The starting design was a 71-residue minibinder set against L-2-amino-thiazoline-4-carboxylic acid hydrolase from Roseomonas.

Target sequence: MAESREIPSPALPAREPAPEERAARLAAELDAAFKARGRLYWDLLATLREAHGEAEAERLLSLAIERRGAAAGAALFAGLGDPTPQAVAETFLTRASPDWGRLFPHRLREAADGTLIVQVERCPLKEAWEEDGRTPEEIALLCRIAGRADHGVFGASGIGFAARTWKPGDRGCCELRLSPRPDGA

Starting binder sequence: EFTPSLAALELALEALKEAKENGEYPEGIIYHMEKYESPKAQAIAKKFKERVDEGLDKGIEYLEELIEEKR

Modelled complex:
């Protein structure tokens, strides 16, 4: 049997924790799970590079992530009747973004033309890549690849979507832009 | 002015009632109200948190007021 102790389980408390303590533990486990997802994306990218070269690796991983996003978006927006940028954003941030959106801290602003802007301030995937010592160029590539999920999700929403993913020198993280009219497909 | 939609307020109200039933402090709902960048939305979020900190029933009453105003 493979070593079962390589990834230790969290210690169980001597008694059931209070609701607030249990909530905090689950939030930490959720954060760790998203960091693990980020690390898996790097491992997949590296493995695909060895097998297929850099361009094909980026293409294949981006495609897989976008497909996952599209399935999630189709489910998420199925009951949304006459979508607006605000309704789409609020639906995503309350139902799909973990922990009421707190796992990916963000701010919402509305531009004069009705575009709703979700300014992501922190991303656990990016944090995991930073913790692992990836270069700024590698992190920007990973953000671009992981950001294909948002294209998948919001492609099902009935409104227009554009992203500005993180690049070296940016203070926060990615910016999601939801517009009143769908982009031409 | 850019503030939470009627649907977002109704969801927050439903969630706050559930938090009261479970004896939980509503950190997620507070965050949900706090993230809108407009002066009116920030004033609403601040008052909501103050009312919740006085008691979850007070927060529920405030959300009900906001919902009525938005109808």
């Amino acid at each position: 049997m493979a070593e079962s102790r390589e990834i230790p389980s969290p210690a169980l408390p001597a008694r059931e924790p209070a609701p607030e303590e249990r909530a905090a533990r689950l939030a930490a486990e959720l954060d760790a799970a998203f960091k693990a997802r980020g690390r898996l994306y790097w491992d997949l990218l590296a493995t695909l590079r060895e097998a297929h070269g850099e361009a094909e690796a980026e293409r294949l991983l981006s495609l897989a992530i976008e497909r996952r996003g599209a399935a999630a978006g189709a489910a998420l927006f199925a009951g949304l009747g006459d979508p607006t940028p605000q309704a789409v954003a609020e639906t995503f941030l309350t139902r799909a973004s973990p922990d009421w959106g707190r796992l990916f801290p963000h701010r919402l602003r509305e531009a004069a033309d009705g575009t709703l802007i979700v300014q992501v301030e922190r991303c656990p995937l990016k944090e995991a890549w930073e913790e692992d010592g990836r270069t700024p160029e590698e992190i920007a590539l990973l953000c671009r690849i992981a950001g294909r999920a948002d294209h998948g999700v919001f492609g099902a929403s009935g409104i227009g979507f554009a992203a500005r993913t993180w690049k070296p020198g940016d203070r926060g993280c990615c910016e999601l832009r939801l517009s009143p009219r769908p982009d031409g497909a | 002015e850019f503030t939470p939609s009627l649907a977002a307020l109704e969801l927050a109200l439903e969630a706050l009632k559930e938090a009261k039933e479970n004896g939980e402090y509503p950190e997620g709902i507070i965050y949900h109200m706090e993230k809108y960048e407009s002066p009116k939305a920030q004033a609403i979020a601040k008052k909501f948190k103050e009312r919740v900190d006085e008691g979850l029933d007070k927060g529920i009453e405030y959300l009900e007021e906001l919902i009525e105003e938005k109808r």

The binder's N-terminal loop lay against the target's Gln86, Glu90 and a neighboring strand. Its first two helices gathered around Trp100, in a target loop, and the end of its second helix and the following loop ran along target residues His106 to Arg109. All structures and outcomes described here were computed, not measured. Each round placed substitutions in the best design so far, called the parent.

## Round 1: His32Phe

His32, in the binder's second helix, rested against the target's Trp100. His32Phe appeared favorable to predicted binding, and the variant became the parent. Phe32 kept that contact and also reached the target's Leu93 and Thr94, while binder Ala12 joined the packing around Trp100. A nonpolar ring probably suited this largely hydrophobic patch better than a polar imidazole.

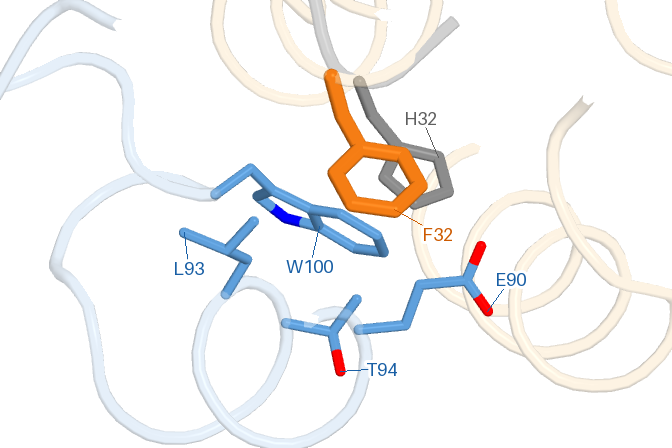
His32Phe beside target Glu90, Leu93, Thr94 and Trp100, with the old side chain gray, the new one orange and target residues blue. Here and below, any dashes link polar atoms that lie close in one sampled model; the description keeps to bonds found in a majority of the models.

## Round 2: Phe32Trp

Phe32Trp enlarged the ring that lay against the target's Leu93, Thr94 and Trp100. It pushed predicted binding downward, so Phe32 stayed. Trp32 met Thr94 and Trp100 but missed Leu93, and binder Lys35 lost a hydrogen bond to the Trp100 backbone. The indole may have been too broad to seat fully.

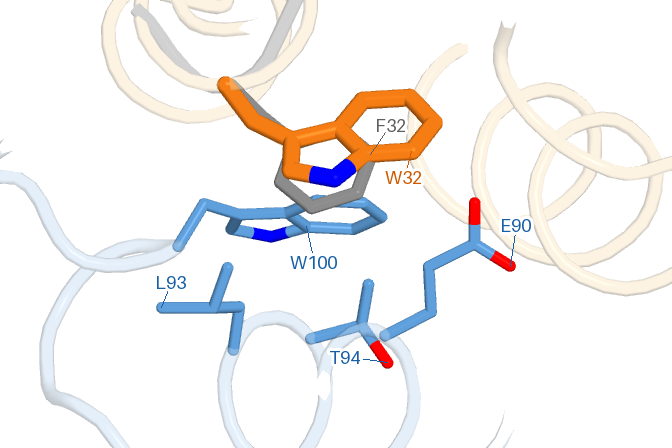
Phe32Trp with target Glu90, Leu93, Thr94 and Trp100.

## Round 3: Phe2Ala + Ile29Val

Both substitutions shortened a side chain. Phe2 had packed against the target's Gln86, Leu108, Arg109, Glu110 and Leu116, and Ile29 against Trp100. Compared with the parent, the computed outcome was strongly negative, and the pair was dropped. Ala2 only grazed Gln86 and Glu110, whereas Val29 still met Trp100. Lost packing at position 2 was a plausible cause, although neither change was tested alone.

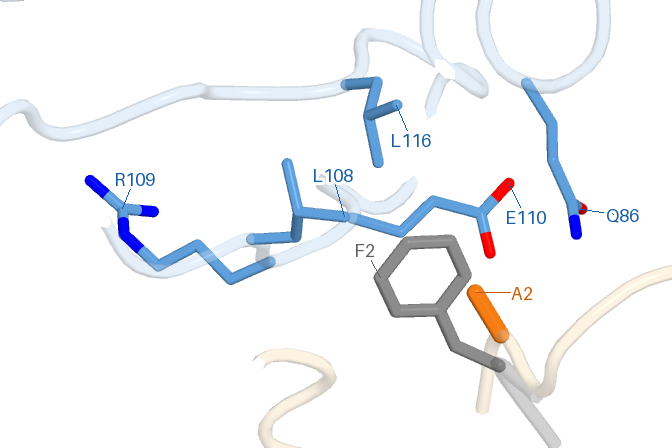
Phe2Ala with target Gln86, Leu108, Arg109, Glu110 and Leu116.

## Round 4: Gly28Met

Gly28, in the binder's second helix, only brushed the target's Asp99, Trp100 and Arg102. Gly28Met appeared highly unfavorable to predicted binding and was discarded. Met28 packed against Trp100 and Arg102, but the first helix lost the contacts of Ala8 with target Glu90 and of Ala12 and Ala15 with Trp100. The added bulk probably kept the helices from closing around the target loop.

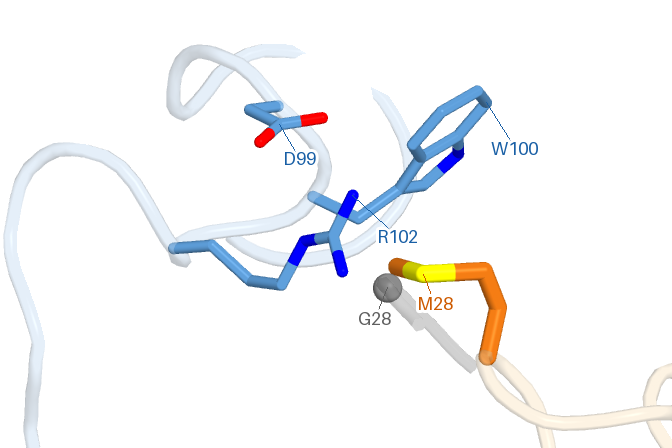
Gly28Met with target Asp99, Trp100 and Arg102.

## Round 5: Ile29Ser

Ile29Ser put a small, polar residue where a branched hydrocarbon had leaned on the target's Trp100. It drove predicted binding sharply down, and Ile29 was retained. Ser29 hardly reached the indole, and binder Ala12 lost its contact there too, suggesting that isoleucine helped hold a hydrophobic cradle together.

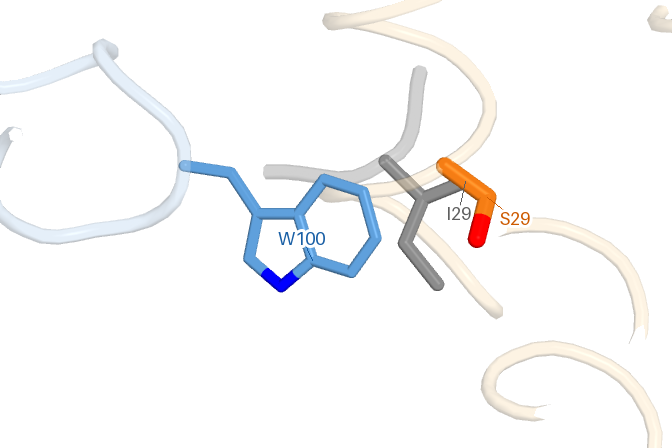
Ile29Ser with target Trp100.

## Round 6: Tyr31Leu + Glu37Asp

Tyr31 lay against the target's Gly101, Arg102 and His106 and hydrogen-bonded to the His106 backbone. Glu37 packed along target Arg107 to Arg109, with a salt bridge to Arg107 and a backbone hydrogen bond to Leu108. Against the parent, the computed outcome of Tyr31Leu + Glu37Asp was negative, and neither was kept.

Leu31, lacking a hydroxyl, retained only the Arg102 contact. Asp37 preserved both polar interactions but packed only against Arg109, and binder Lys35 lost hydrogen bonds to Trp100 and His106. Either substitution could have loosened this edge of the interface.

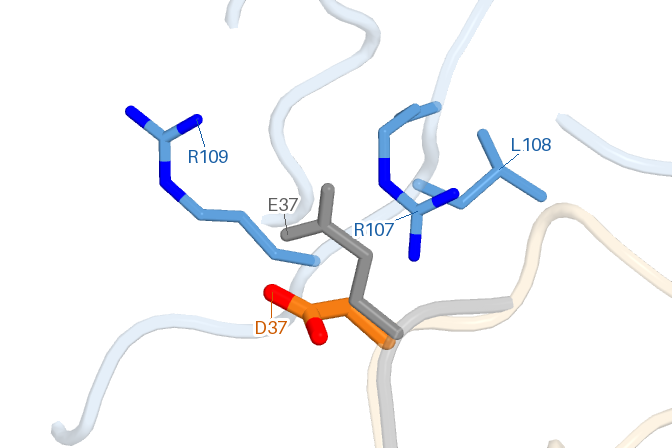
Glu37Asp with target Arg107, Leu108 and Arg109.

## Round 7: Phe2Leu

Phe2Leu placed an aliphatic side chain where the ring had met the target's Gln86, Leu108, Arg109, Glu110 and Leu116. It seemed inconsequential for predicted binding, and the parent stood. Leu2 kept all of these contacts except Leu108; elsewhere, binder Glu27 lost its salt bridge to Arg102. Hydrophobic bulk apparently mattered more here than aromaticity.

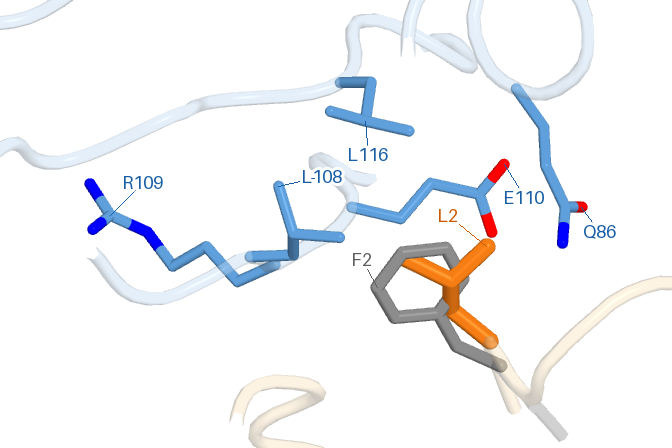
Phe2Leu with target Gln86, Leu108, Arg109, Glu110 and Leu116.

## Round 8: Ser5Ala + Phe32Ile

Ser5 hydrogen-bonded to the target's Glu90 through both backbone and side chain, while Phe32 covered Leu93, Thr94 and Trp100. Ser5Ala + Phe32Ile pushed predicted binding far down and was rejected. The variant could not be placed reliably on the target, so its contacts offered no explanation. Losing the hydroxyl, the flat ring or both may have been responsible.

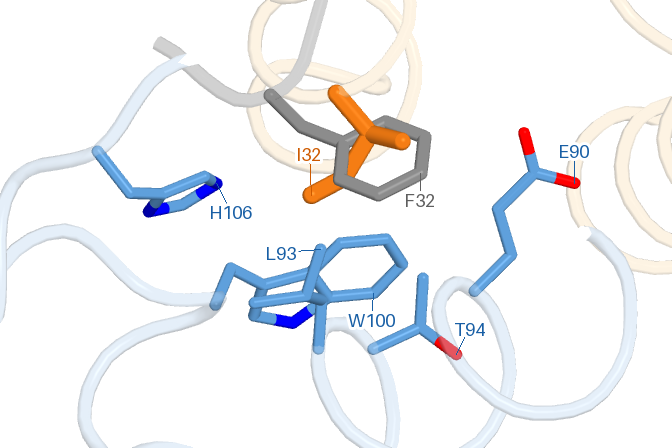
Phe32Ile with target Glu90, Leu93, Thr94, Trp100 and His106.

## Round 9: Gly28His + Ile29Met

These substitutions altered neighbors facing the target's Trp100, which Gly28 skimmed and Ile29 packed against. The computed comparison with the parent was negative, and both were set aside. His28 and Met29 each contacted Trp100, but binder Ala12 no longer did. This echoed the crowding inferred for Gly28Met, though Met29 may have contributed.

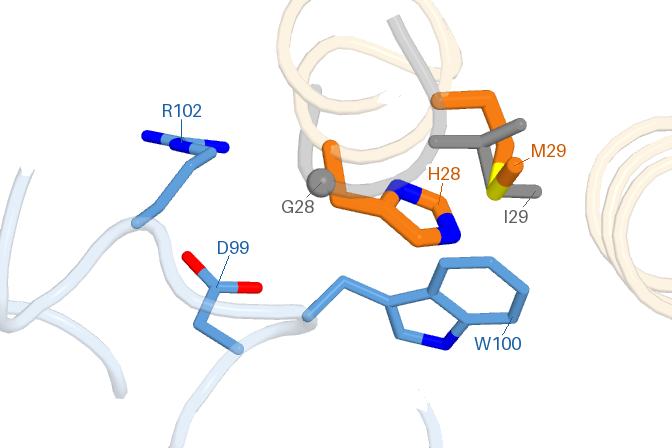
Gly28His + Ile29Met with target Asp99, Trp100 and Arg102.

## Round 10: Leu11Lys + Lys35Ser

Leu11, in the binder's first helix, touched the target's Thr94. Lys35 packed against His106 and Leu108 and hydrogen-bonded to His106 and the backbones of Trp100 and Leu108. Leu11Lys + Lys35Ser appeared favorable to predicted binding, and this variant became the parent.

Lys11 stretched across Thr94, Arg95 and Trp100. Ser35 gave up the Trp100 bond and Leu108 packing but kept the hydrogen bonds to His106 and Leu108. Binder Tyr31 also gained contact with Pro105, and Tyr36 regained packing against Glu90. Longer reach at position 11 or a closer fit at 35 could have explained the gain.

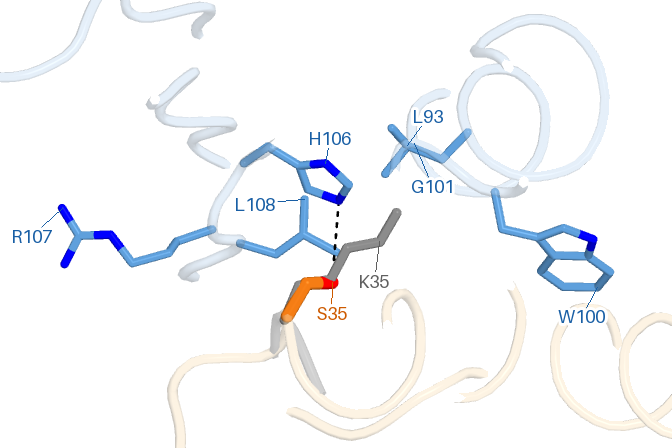
Lys35Ser with target Leu93, Trp100, Gly101, His106, Arg107 and Leu108.

## Round 11: Lys11Phe

Lys11Phe replaced the charged chain lying across the target's Thr94, Arg95 and Trp100 with a ring. It moved predicted binding in neither direction, so Lys11 remained. Phe11 touched the same residues, suggesting that lysine served mainly through its hydrocarbon stem.

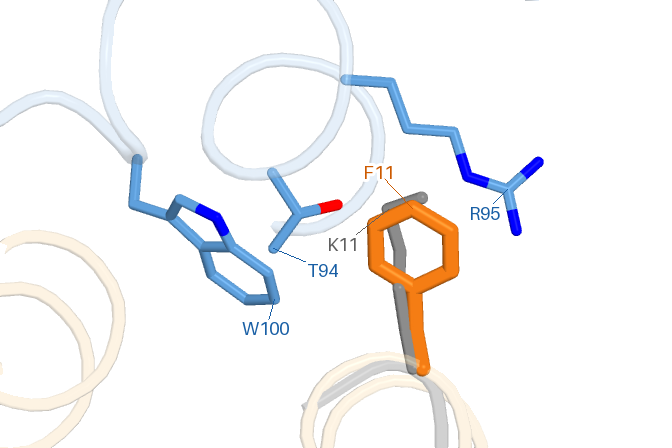
Lys11Phe with target Thr94, Arg95 and Trp100.

## Round 12: Tyr25Ile + Glu27Lys

Tyr25, in a binder loop, had no persistent partner on the target, while Glu27 packed against Arg102 and formed a salt bridge with it. The computed outcome of Tyr25Ile + Glu27Lys was level with the parent, which was retained. Ile25 reached the target's Pro19 and Glu20, and Lys27 stayed against Arg102 without the bridge. Either both changes mattered little or their effects cancelled.

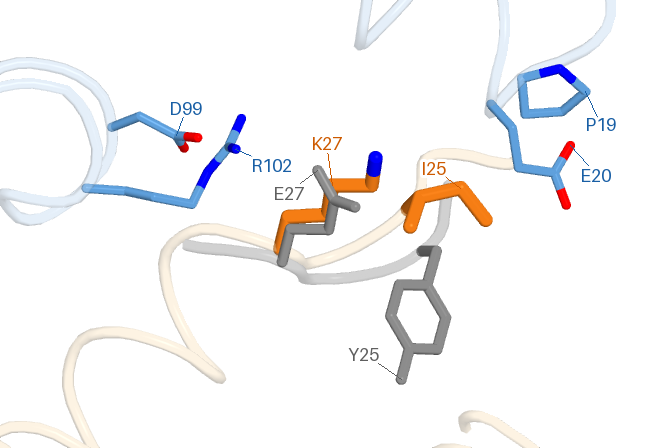
Tyr25Ile + Glu27Lys with target Pro19, Glu20, Asp99 and Arg102.

## Round 13: Asn22Val

Asn22, in the binder's first helix, made only glancing contact with the target's Pro19. Asn22Val seemed to make little difference to predicted binding and was not adopted. Val22 was similarly peripheral, probably too distant for its hydrophobicity to count.

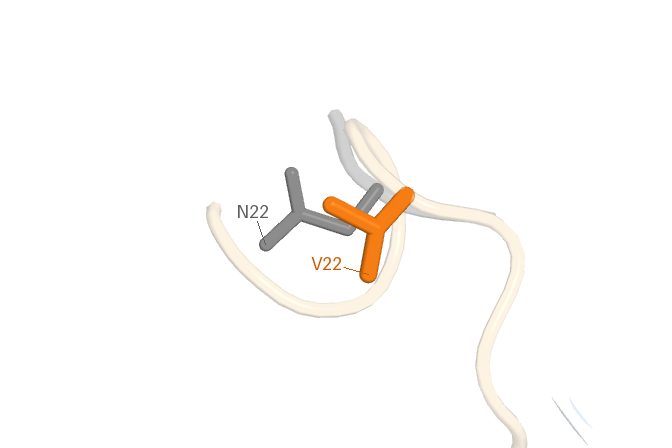
Asn22Val, with no target residue near enough to be drawn.

## Round 14: Lys11Tyr + Glu37Val

Lys11 spanned the target's Thr94, Arg95 and Trp100, and Glu37 ran along Arg107 to Arg109, pairing its charge with Arg107. Lys11Tyr + Glu37Val left predicted binding essentially unmoved, and the parent stood. Tyr11 matched the lysine's contacts. Val37 lost the salt bridge but preserved the packing and the backbone hydrogen bond to Leu108, which hinted that these mattered more than charge.

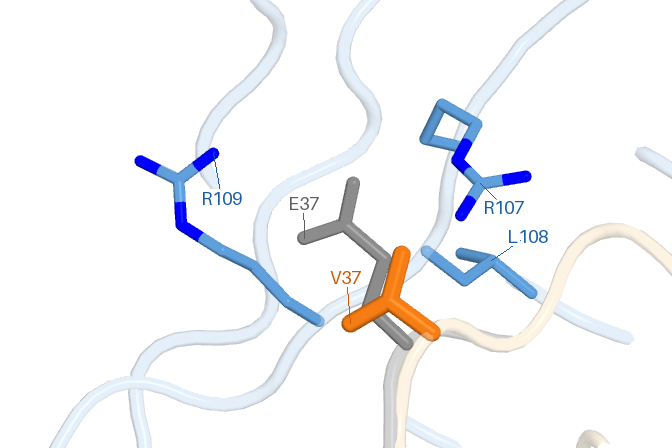
Glu37Val with target Arg107, Leu108 and Arg109.

## Round 15: Phe2Pro + Pro4Glu

Phe2 nestled among the target's Gln86, Leu108, Arg109, Glu110 and Leu116, while Pro4 lightly touched Gln86 and Glu90. Relative to the parent, the computed outcome of Phe2Pro + Pro4Glu was strongly negative, and the pair was discarded. Neither new residue held a stable contact, the binder shifted, and its Ser5 lost both hydrogen bonds to Glu90. Removing the hydrophobic anchor, relocating a rigid proline or bringing an acid near Glu90 could each have unseated the loop.

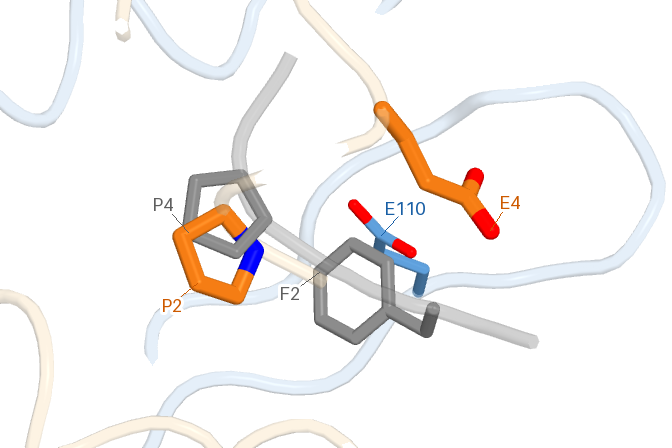
Phe2Pro + Pro4Glu near target Glu110, with the old binder laid onto the new pose.

## Round 16: Ile29Lys

Ile29Lys introduced a charge where isoleucine packed against the target's Trp100. It appeared highly unfavorable to predicted binding, and Ile29 stayed. No dependable pose emerged, leaving the contacts unknown. As with serine, a polar group probably fitted poorly in the hydrophobic cradle.

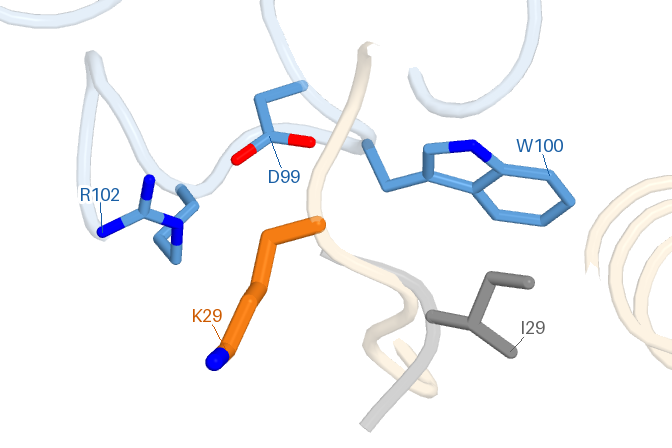
Ile29Lys with target Asp99, Trp100 and Arg102, the variant laid onto the parent's pose.

## The final design

The best design overall came from round 10 and carried Leu11Lys + His32Phe + Lys35Ser. Its interface was confidently modelled, and it was predicted to bind far better than the starting design.

Final binder sequence: EFTPSLAALEKALEALKEAKENGEYPEGIIYFMESYESPKAQAIAKKFKERVDEGLDKGIEYLEELIEEKR

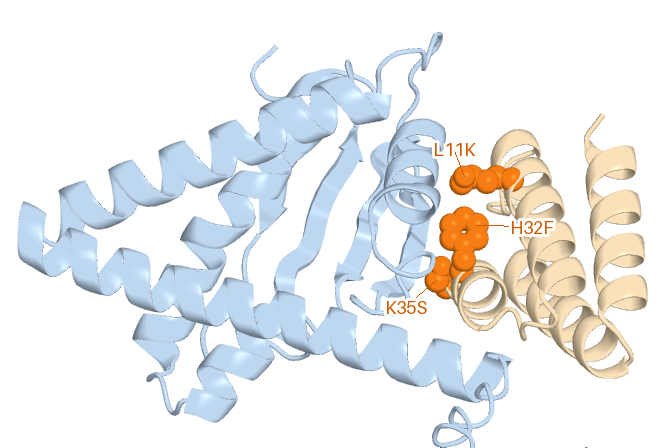
The final complex, with the target pale blue, the binder pale orange and side chains that differ from the start as orange spheres.

## What the target wanted

The predictions favored a snug, nonpolar enclosure for the target's Trp100, built from binder Ala12, Ala15, Ile29 and Phe32, with glycine leaving room at position 28. Phenylalanine outperformed both histidine and tryptophan at 32, while lysine and aromatic rings served comparably at 11.

On either side, the favored designs placed a large hydrophobic residue, phenylalanine or leucine, at binder position 2 and kept hydrogen bonds from Ser5 and Tyr36 to target Glu90, from Tyr31 and Ser35 to His106, and from the backbones of positions 35 and 37 to Leu108. The salt bridges at 27 and 37 appeared dispensable, though the evidence came largely from paired substitutions.

The predictions argued most clearly against bulk at binder position 28 and polar or charged residues at 29. Paired substitutions also cautioned against alanine or proline at 2 and against removing the hydroxyl groups at 5 and 31.